Side-chain edits to a minibinder against cysteine dioxygenase

The starting design is a helical minibinder of 72 residues that lays its first helix across a largely hydrophobic patch of cysteine dioxygenase from Actinomycetes. All structures and binding outcomes here come from computation, and none from measurement.

Target sequence: MTVSTTAPAENRLAEMAGALAAAPDDWLRRVRLNPDGRWYERLHRDDDHEVWLISWLPGQSTGLHDHGGSRGAFAVALGELEEDDLGGTRRVGTGQTRAFGPDYIHDVRNTSTAPAVSVHVYSPPLAVMNRYELTGAGLVRLAEERAEQW

Starting design: SRRVDALLLILYLNLLLQNGMKKKAEKVLSENADDEILDYIIEEAEEIKDKFAEEEKKEVIEFVEKFRKENQ

Structure prediction before any mutation:
């Protein structure tokens, strides 16, 4: 038995994302593919958190963005994704999870040749996402996206 | 699981075929499917009842069978 002395909100979000990703009966029949951009569907929302199912055709990405102060996690349910942040790049494959704090900025992309599926959990539910570009002069905020647009 | 992998590939193949992208569909199969996955694609496409029109299922199955024959 493993005993945790701390269970930060991010660790619990990662466990939730991982559990859902590992249970294809819960997402496989829902998943669709969208040639014009990532396909996504909200699986759950309450006052504490929300859960999204996202599919990614090869080449699809989020672009560089934050989470408007929400903490988050995602788990790759099928395939693989690349995650770029301001410090570098990492691959996130099937069965792996990422968790992050309220100030995290990243870009997630499917650089493989097959579709990928991931489960994303945010707490509190997303209200705003800012989009960015990294330039020679630094990080530039390009746009604000509000939850009403999703 | 290999069966879940095959199901997602069926969805992608159908999307590509419905958009006339046969060469890309061939490349996807060559890069992502071995004989076991191809068996699952044919088997699972036959059994899918509520995601595709019957004509679309038939087209995916025929495409995979042709691909397999031509790449023996």
């Amino acid at each position: 038995m493993t005993v945790s002395t701390t269970a930060p909100a991010e660790n619990r979000l990662a466990e939730m994302a991982g559990a859902l990703a590992a249970a294809p009966d819960d997402w496989l029949r829902r998943v669709r593919l969208n040639p014009d951009g990532r396909w996504y569907e909200r699986l759950h929302r309450d006052d504490d958190h929300e859960v999204w199912l996202i599919s990614w055709l090869p080449g699809q990405s989020t672009g560089l963005h934050d989470h408007g102060g929400s903490r988050g996690a995602f788990a790759v349910a099928l395939g693989e994704l690349e995650e770029d942040d301001l410090g570098g790049t990492r691959r996130v494959g099937t069965g792996q999870t990422r968790a992050f704090g309220p100030d995290y900025i990243h870009d997630v992309r499917n650089t493989s040749t097959a579709p990928a599926v991931s489960v994303h959990v945010y707490s509190p539910p997303l209200a705003v996402m800012n989009r960015y570009e990294l330039t020679g002069a630094g990080l530039v905020r390009l746009a604000e996206e509000r939850a009403e647009q999703w | 699981s290999r069966r879940v992998d095959a199901l997602l590939l069926i969805l992608y193949l159908n999307l590509l075929l419905q958009n006339g992208m046969k060469k890309k569909a061939e490349k996807v199969l060559s890069e992502n499917a071995d004989d076991e996955i191809l068996d699952y694609i044919i088997e699972e496409a036959e059994e899918i009842k509520d995601k595709f029109a019957e004509e679309e299922k038939k087209e995916v199955i025929e495409f995979v069978e042709k691909f397999r024959k031509e790449n023996q």

Along that helix, binder V4, D5, L7 and L8 cover a surface that includes target L28, L78 and V117, while binder L11, Y12 and L15 meet loops bearing target L33, P35, L57, P58 and P115. From the second helix, binder E31 and N32 hydrogen-bond to target T113. In a binder loop, D50 forms a salt bridge with target R29, and K51 reaches the target backbone nearby. Each design below is made from the best one so far, called the parent, and compared with it.

The first design carries L15→I, at a binder leucine that rests on target P35. Its predicted affinity for the target is similar to that of the parent, which stays. The isoleucine keeps P35 and adds target L33, but binder Y12 loses its own contact with L33, so gain and loss may cancel.

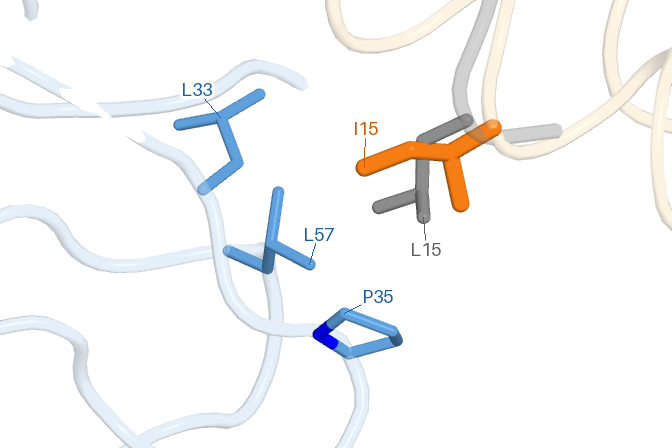
L15→I, with the old side chain in gray, the new one in orange, and target L33, P35 and L57 in blue. Each close-up shows one of several predicted models, with close polar atoms joined by dashes; a bond that most other predictions lack is treated as absent in the text.

Y12→W enlarges the binder ring that lies against target L33, L57, P58 and P115. Versus the parent, this variant is predicted to be the weaker binder, and it is dropped. No reliable pose emerges, so it is only an inference that the larger indole fits this site less well.

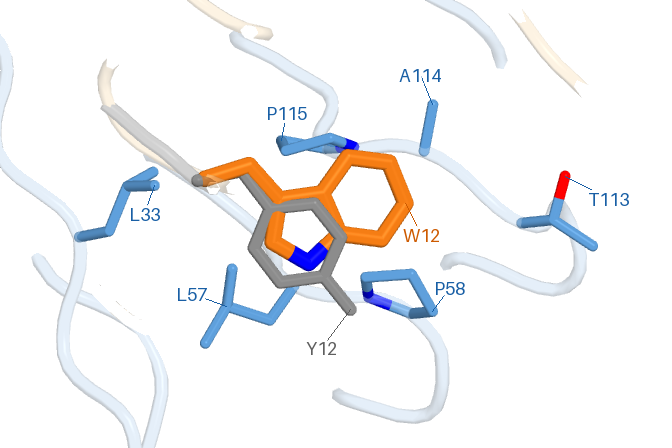
Y12→W laid onto the parent's pose, among target L33, L57, P58 and P115.

L15→G removes the binder side chain that covers target P35. Set against the parent, its computed binding is far inferior, and leucine stays. The variant cannot be placed with confidence. Glycine offers the proline almost no nonpolar surface and tends to loosen helices, and either effect could contribute.

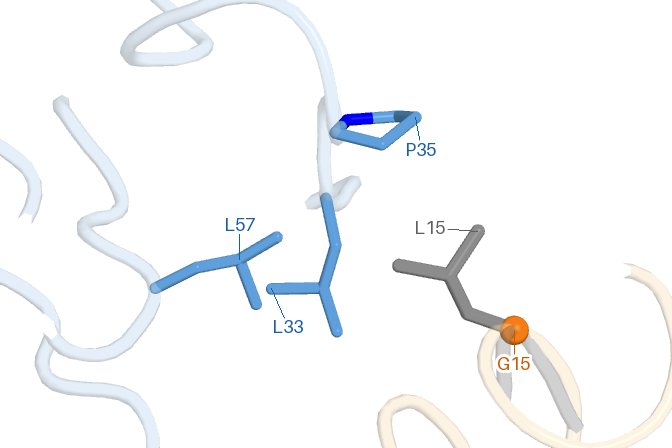
L15→G laid onto the parent's pose, beside target L33, P35 and L57.

L15→Y puts an aromatic ring in place of the same leucine over target P35. In terms of binding, the edit is expected to make the design inferior to the parent, and it is not kept. The pose is uncertain, but the isoleucine, glycine and tyrosine results together suggest a preference for a medium-sized aliphatic side chain.

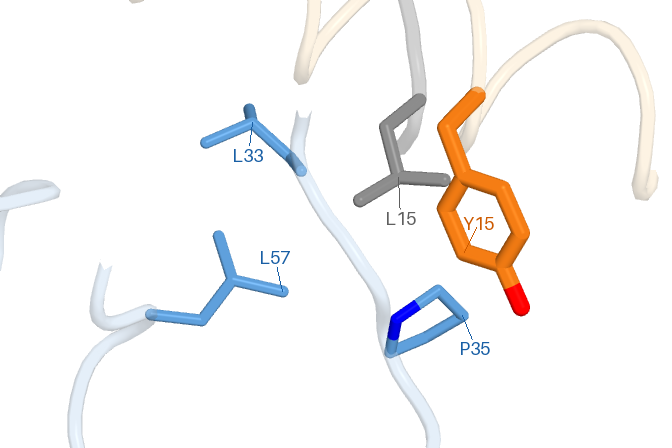
L15→Y, with target L33, P35 and L57.

V4→A trims a valine near the start of the binder's first helix that touches target P24, W27, L28 and L78. The result is modelled as a tighter binder and becomes the parent. Alanine retains only L28 and L78, so added contact does not explain the gain. It favors a helix more than β-branched valine does, and its small size may let the helix settle more comfortably.

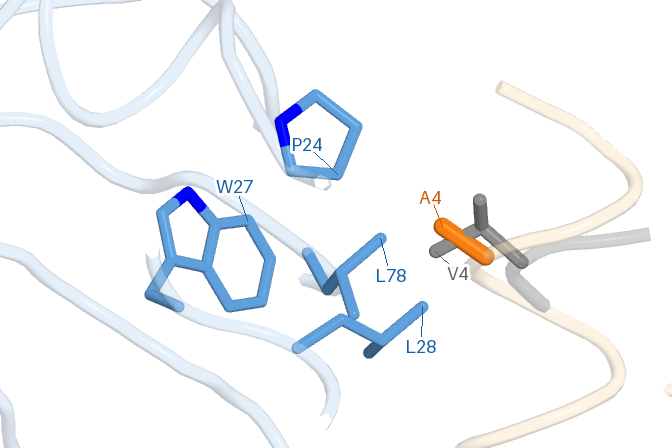
V4→A, with target P24, W27, L28 and L78.

With A4 in place, N32→D turns the binder amide that hydrogen-bonds to target T113 into a carboxylate. Predicted affinity is far lower than the parent's, and asparagine stays. There is no dependable pose to inspect. Since the shape hardly changes, charge is the likely cause: a carboxylate is costly to shield from water, and this one adjoins binder E31.

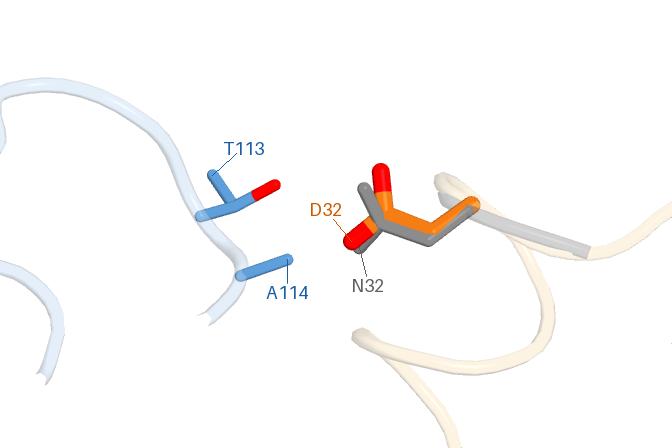
N32→D laid onto the parent's pose, near target T113 and A114.

V28→Y replaces a valine in the binder's second helix that only grazes target T113. This variant is predicted to be a much weaker binder than the parent and is set aside. Its placement is unresolved. A plausible reading is that tyrosine finds too little room, either against the target or between the binder's own helices.

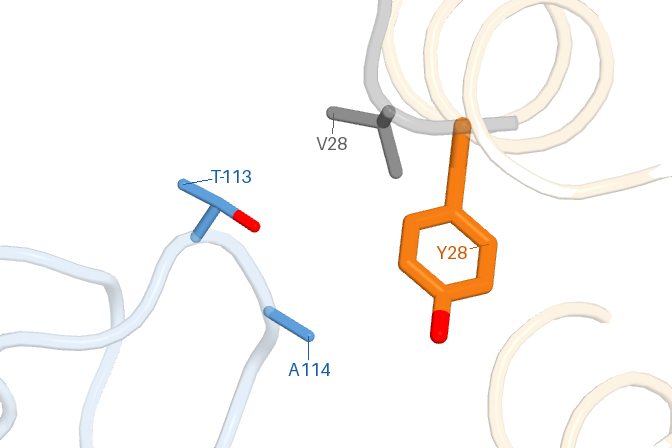
V28→Y, with target T113 and A114.

L11→Y changes the binder leucine that leans on target L33. Compared with the parent, its modelled binding is far inferior, so leucine is retained. No clear binding arrangement is found. A long, rigid ring with a polar tip may be a poor match for this nonpolar contact.

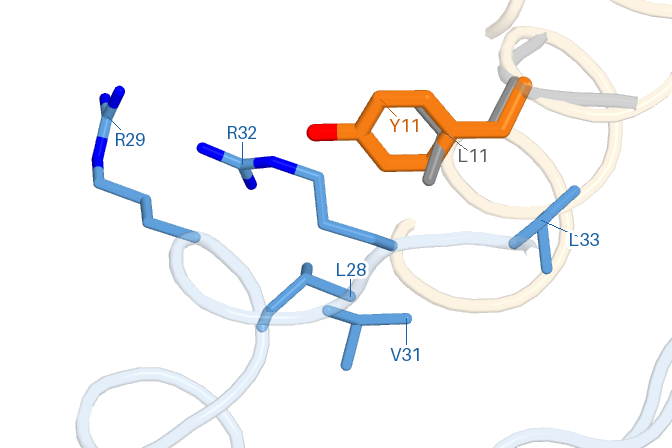
L11→Y laid onto the parent's pose, with target L28, R29, V31, R32 and L33.

Y12→V puts a short, branched side chain where the binder's tyrosine spans target L33, L57, P58 and P115. The edit is expected to leave binding far inferior to the parent's and is discarded. The model gives no trustworthy pose, but valine is presumably too short to bridge these separate target loops.

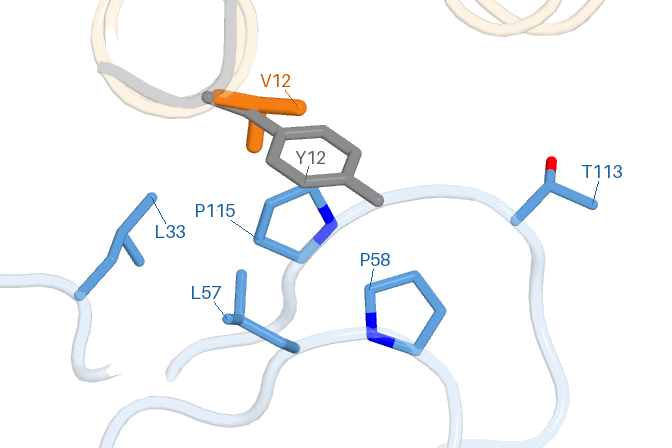
Y12→V laid onto the parent's pose, among target L33, L57, P58 and P115.

Y12→W is now made on the parent carrying A4, again replacing the ring that meets target L33, L57, P58 and P115. The resulting design is predicted to bind more loosely, and tyrosine stays. Tryptophan keeps those contacts and adds target A114. Elsewhere, however, binder L8 loses target A116, binder L15 loses target L57, and binder E31 loses its hydrogen bond to target T113. The larger ring seems to make room for itself at its neighbors' expense.

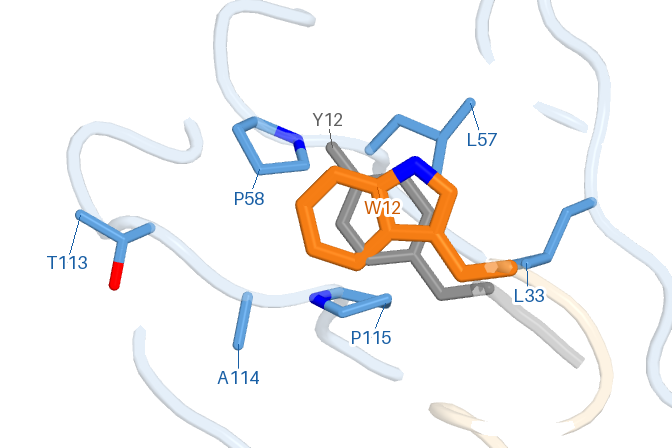
Y12→W, with target L33, L57, P58, T113, A114 and P115.

K51→W replaces a binder loop lysine that hydrogen-bonds to the backbone of target R29 and V31, lies against R29, and sits near the like charge of target R32. Computed affinity is lower than the parent's, and the edit is not kept. Tryptophan contacts target L28 and R29 and keeps the R29 backbone bond, while binder D50 regains a salt bridge to R29 that the parent lacks. The bond to V31 is gone, which may outweigh these gains.

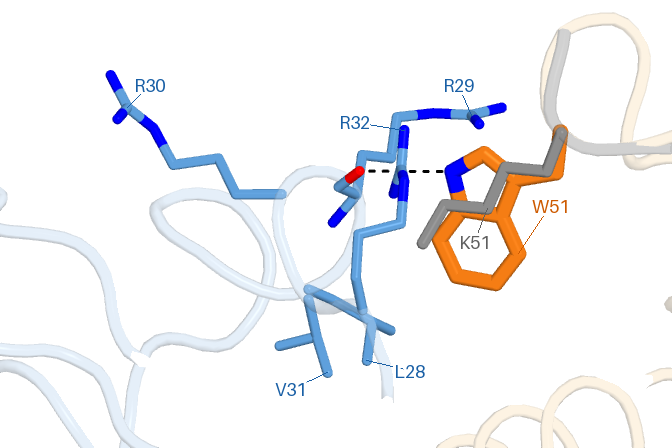
K51→W, with the target stretch from L28 to R32.

L11→V shortens the binder side chain that meets target L33. Versus the parent, this design is predicted to be much the weaker binder, and it is dropped. It has no well-defined pose. Valine may fall short of L33 and suits a helix less well, so being hydrophobic is apparently not enough here.

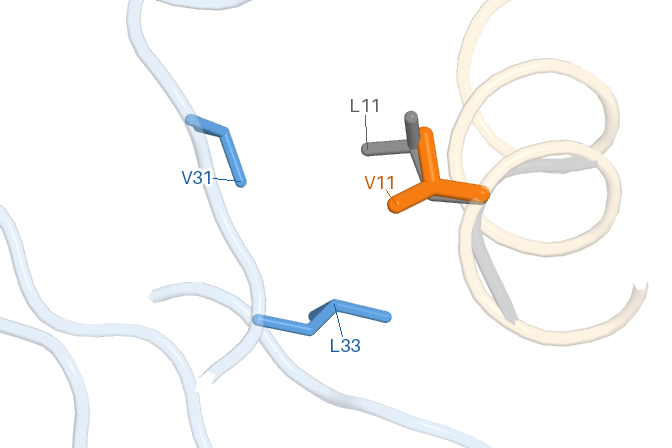
L11→V laid onto the parent's pose, beside target V31 and L33.

L7→F puts an aromatic ring where a binder leucine rests on target L28. Set against the parent, its predicted binding is far superior, and it becomes the parent. Phenylalanine touches the same L28, so no new partner accounts for the gain. Its broad face may cover that leucine more fully and shield more nonpolar surface from water.

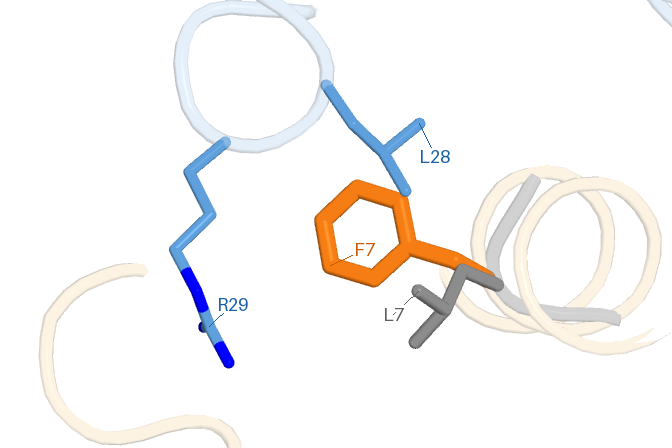
L7→F, with target L28 and R29.

On the parent carrying A4 and F7, K51→R exchanges the lysine that lies against target R29 and bonds to the backbone of R29 and V31. The edit is expected to make the binder superior to the parent and is carried forward. Arginine keeps both backbone bonds and shifts its packing from R29 to target R32, despite their like charges. Its flat guanidinium group spreads the charge and offers several hydrogen-bond donors, which probably suits this loop.

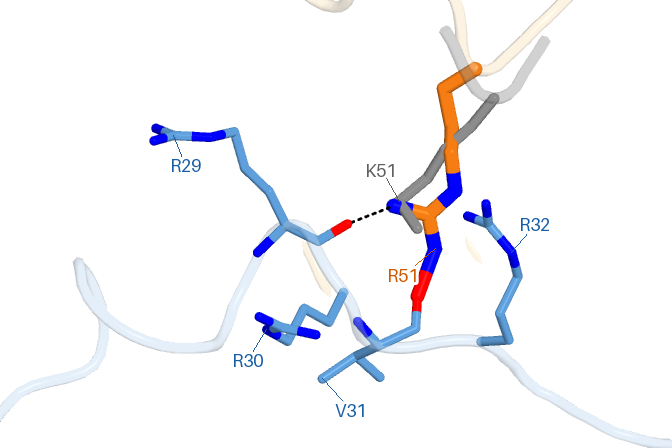
K51→R, with target R29, R30, V31 and R32.

E46→K reverses a charge on the binder's third helix, at a residue with no lasting contact with the target. Predicted affinity is similar to the parent's, and glutamate stays. Lysine forms no steady contact either, so the position probably lies too far from the interface to matter much.

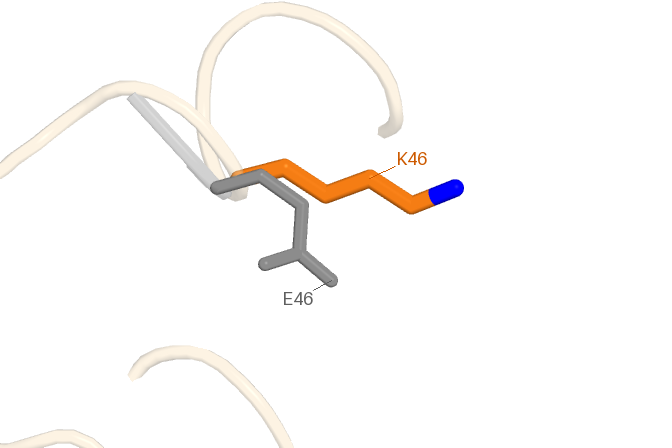
E46→K, with no target residue close enough to be drawn.

N32→Y replaces the binder asparagine that, in this parent, hydrogen-bonds to target T113 and touches target A114. The variant is predicted to be an equally good binder, and the parent stands. Tyrosine bonds to T113, including its backbone, and lies against both T113 and A114. Binder A4 picks up target P24, while binder E31 stops packing against T113. These changes appear to rearrange the interface with little net benefit.

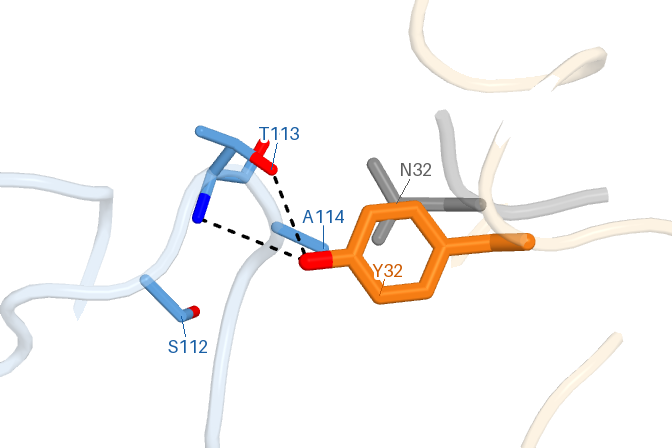
N32→Y, with target S112, T113 and A114.

L11→F changes a binder leucine that now contacts both target V31 and L33. Against the parent, its computed binding is inferior, and leucine stays. The ring only brushes L33, and binder L8, Y12 and L15 lose target A116, L33 and L57, respectively. Taken with the tyrosine and valine results, this suggests that the site needs leucine's shape and that a mismatch disturbs packing along the helix.

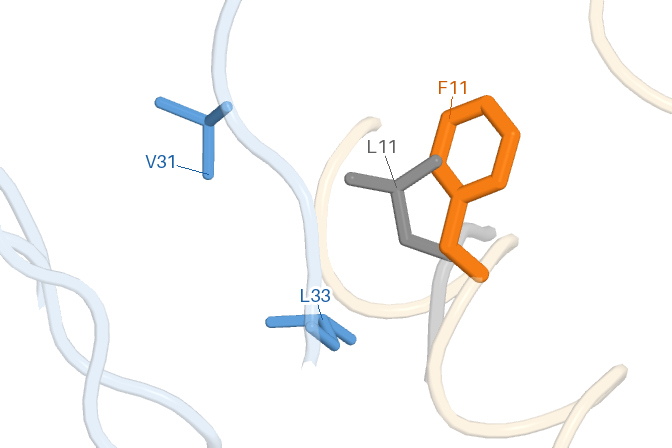
L11→F, with target V31 and L33.

N32→F puts a nonpolar ring in place of the asparagine that bonds to target T113 and touches A114. The edit is expected to leave binding on par with the parent, which is retained. Phenylalanine rests on both residues without a hydrogen bond. Again binder A4 gains target P24, and binder E31 loses its packing against T113. The hydrogen bond thus seems replaceable by packing, which supports charge as the trouble with aspartate.

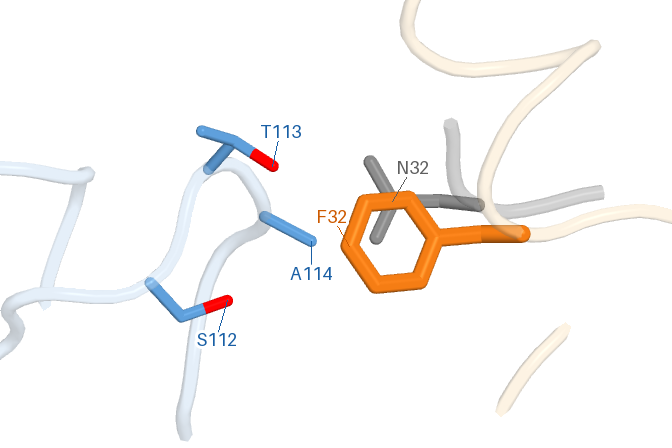
N32→F, with target S112, T113 and A114.

The best design of the series combines V4→A, L7→F and K51→R. It is predicted to bind far better than the starting design, and its interface is modelled with confidence.

Final design: SRRADAFLLILYLNLLLQNGMKKKAEKVLSENADDEILDYIIEEAEEIKDRFAEEEKKEVIEFVEKFRKENQ

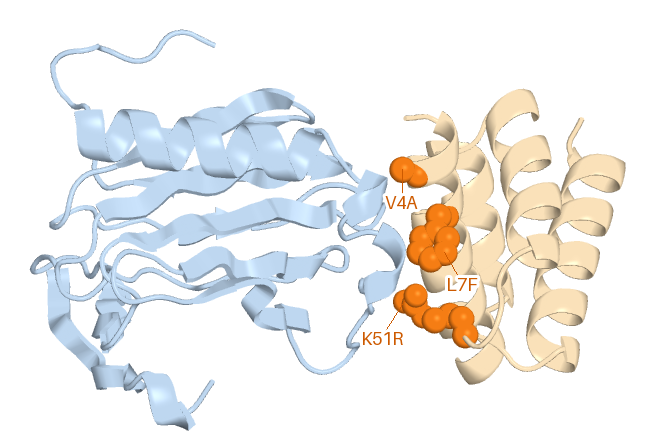
The whole final complex, with the target in pale blue, the binder in pale orange, and the side chains that differ from the start as orange spheres.

Against this target, the predictions favor a binder helix with a closely fitted hydrophobic face. That means a small alanine at position 4 against target L28 and L78, and phenylalanine at 7 over L28. Position 11 does best with leucine against target V31 and L33, position 12 with tyrosine across target L33, L57, P58 and P115, and position 15 with leucine or isoleucine at target P35. Binder L8, which is never varied, covers target L78 and P115 to V117.

Around that face, the predictions favor arginine at binder position 51, bonding to the backbone of target R29 and V31. Binder E31 bonds to target T113, and position 32 beside it accepts neutral asparagine, tyrosine or phenylalanine. The choices to avoid in the binder are valine, phenylalanine or tyrosine at 11, valine or tryptophan at 12, glycine or tyrosine at 15, tyrosine at 28, aspartate at 32 and tryptophan at 51. Extra contact from a larger side chain is no guarantee of better predicted binding, especially when its neighbors lose theirs.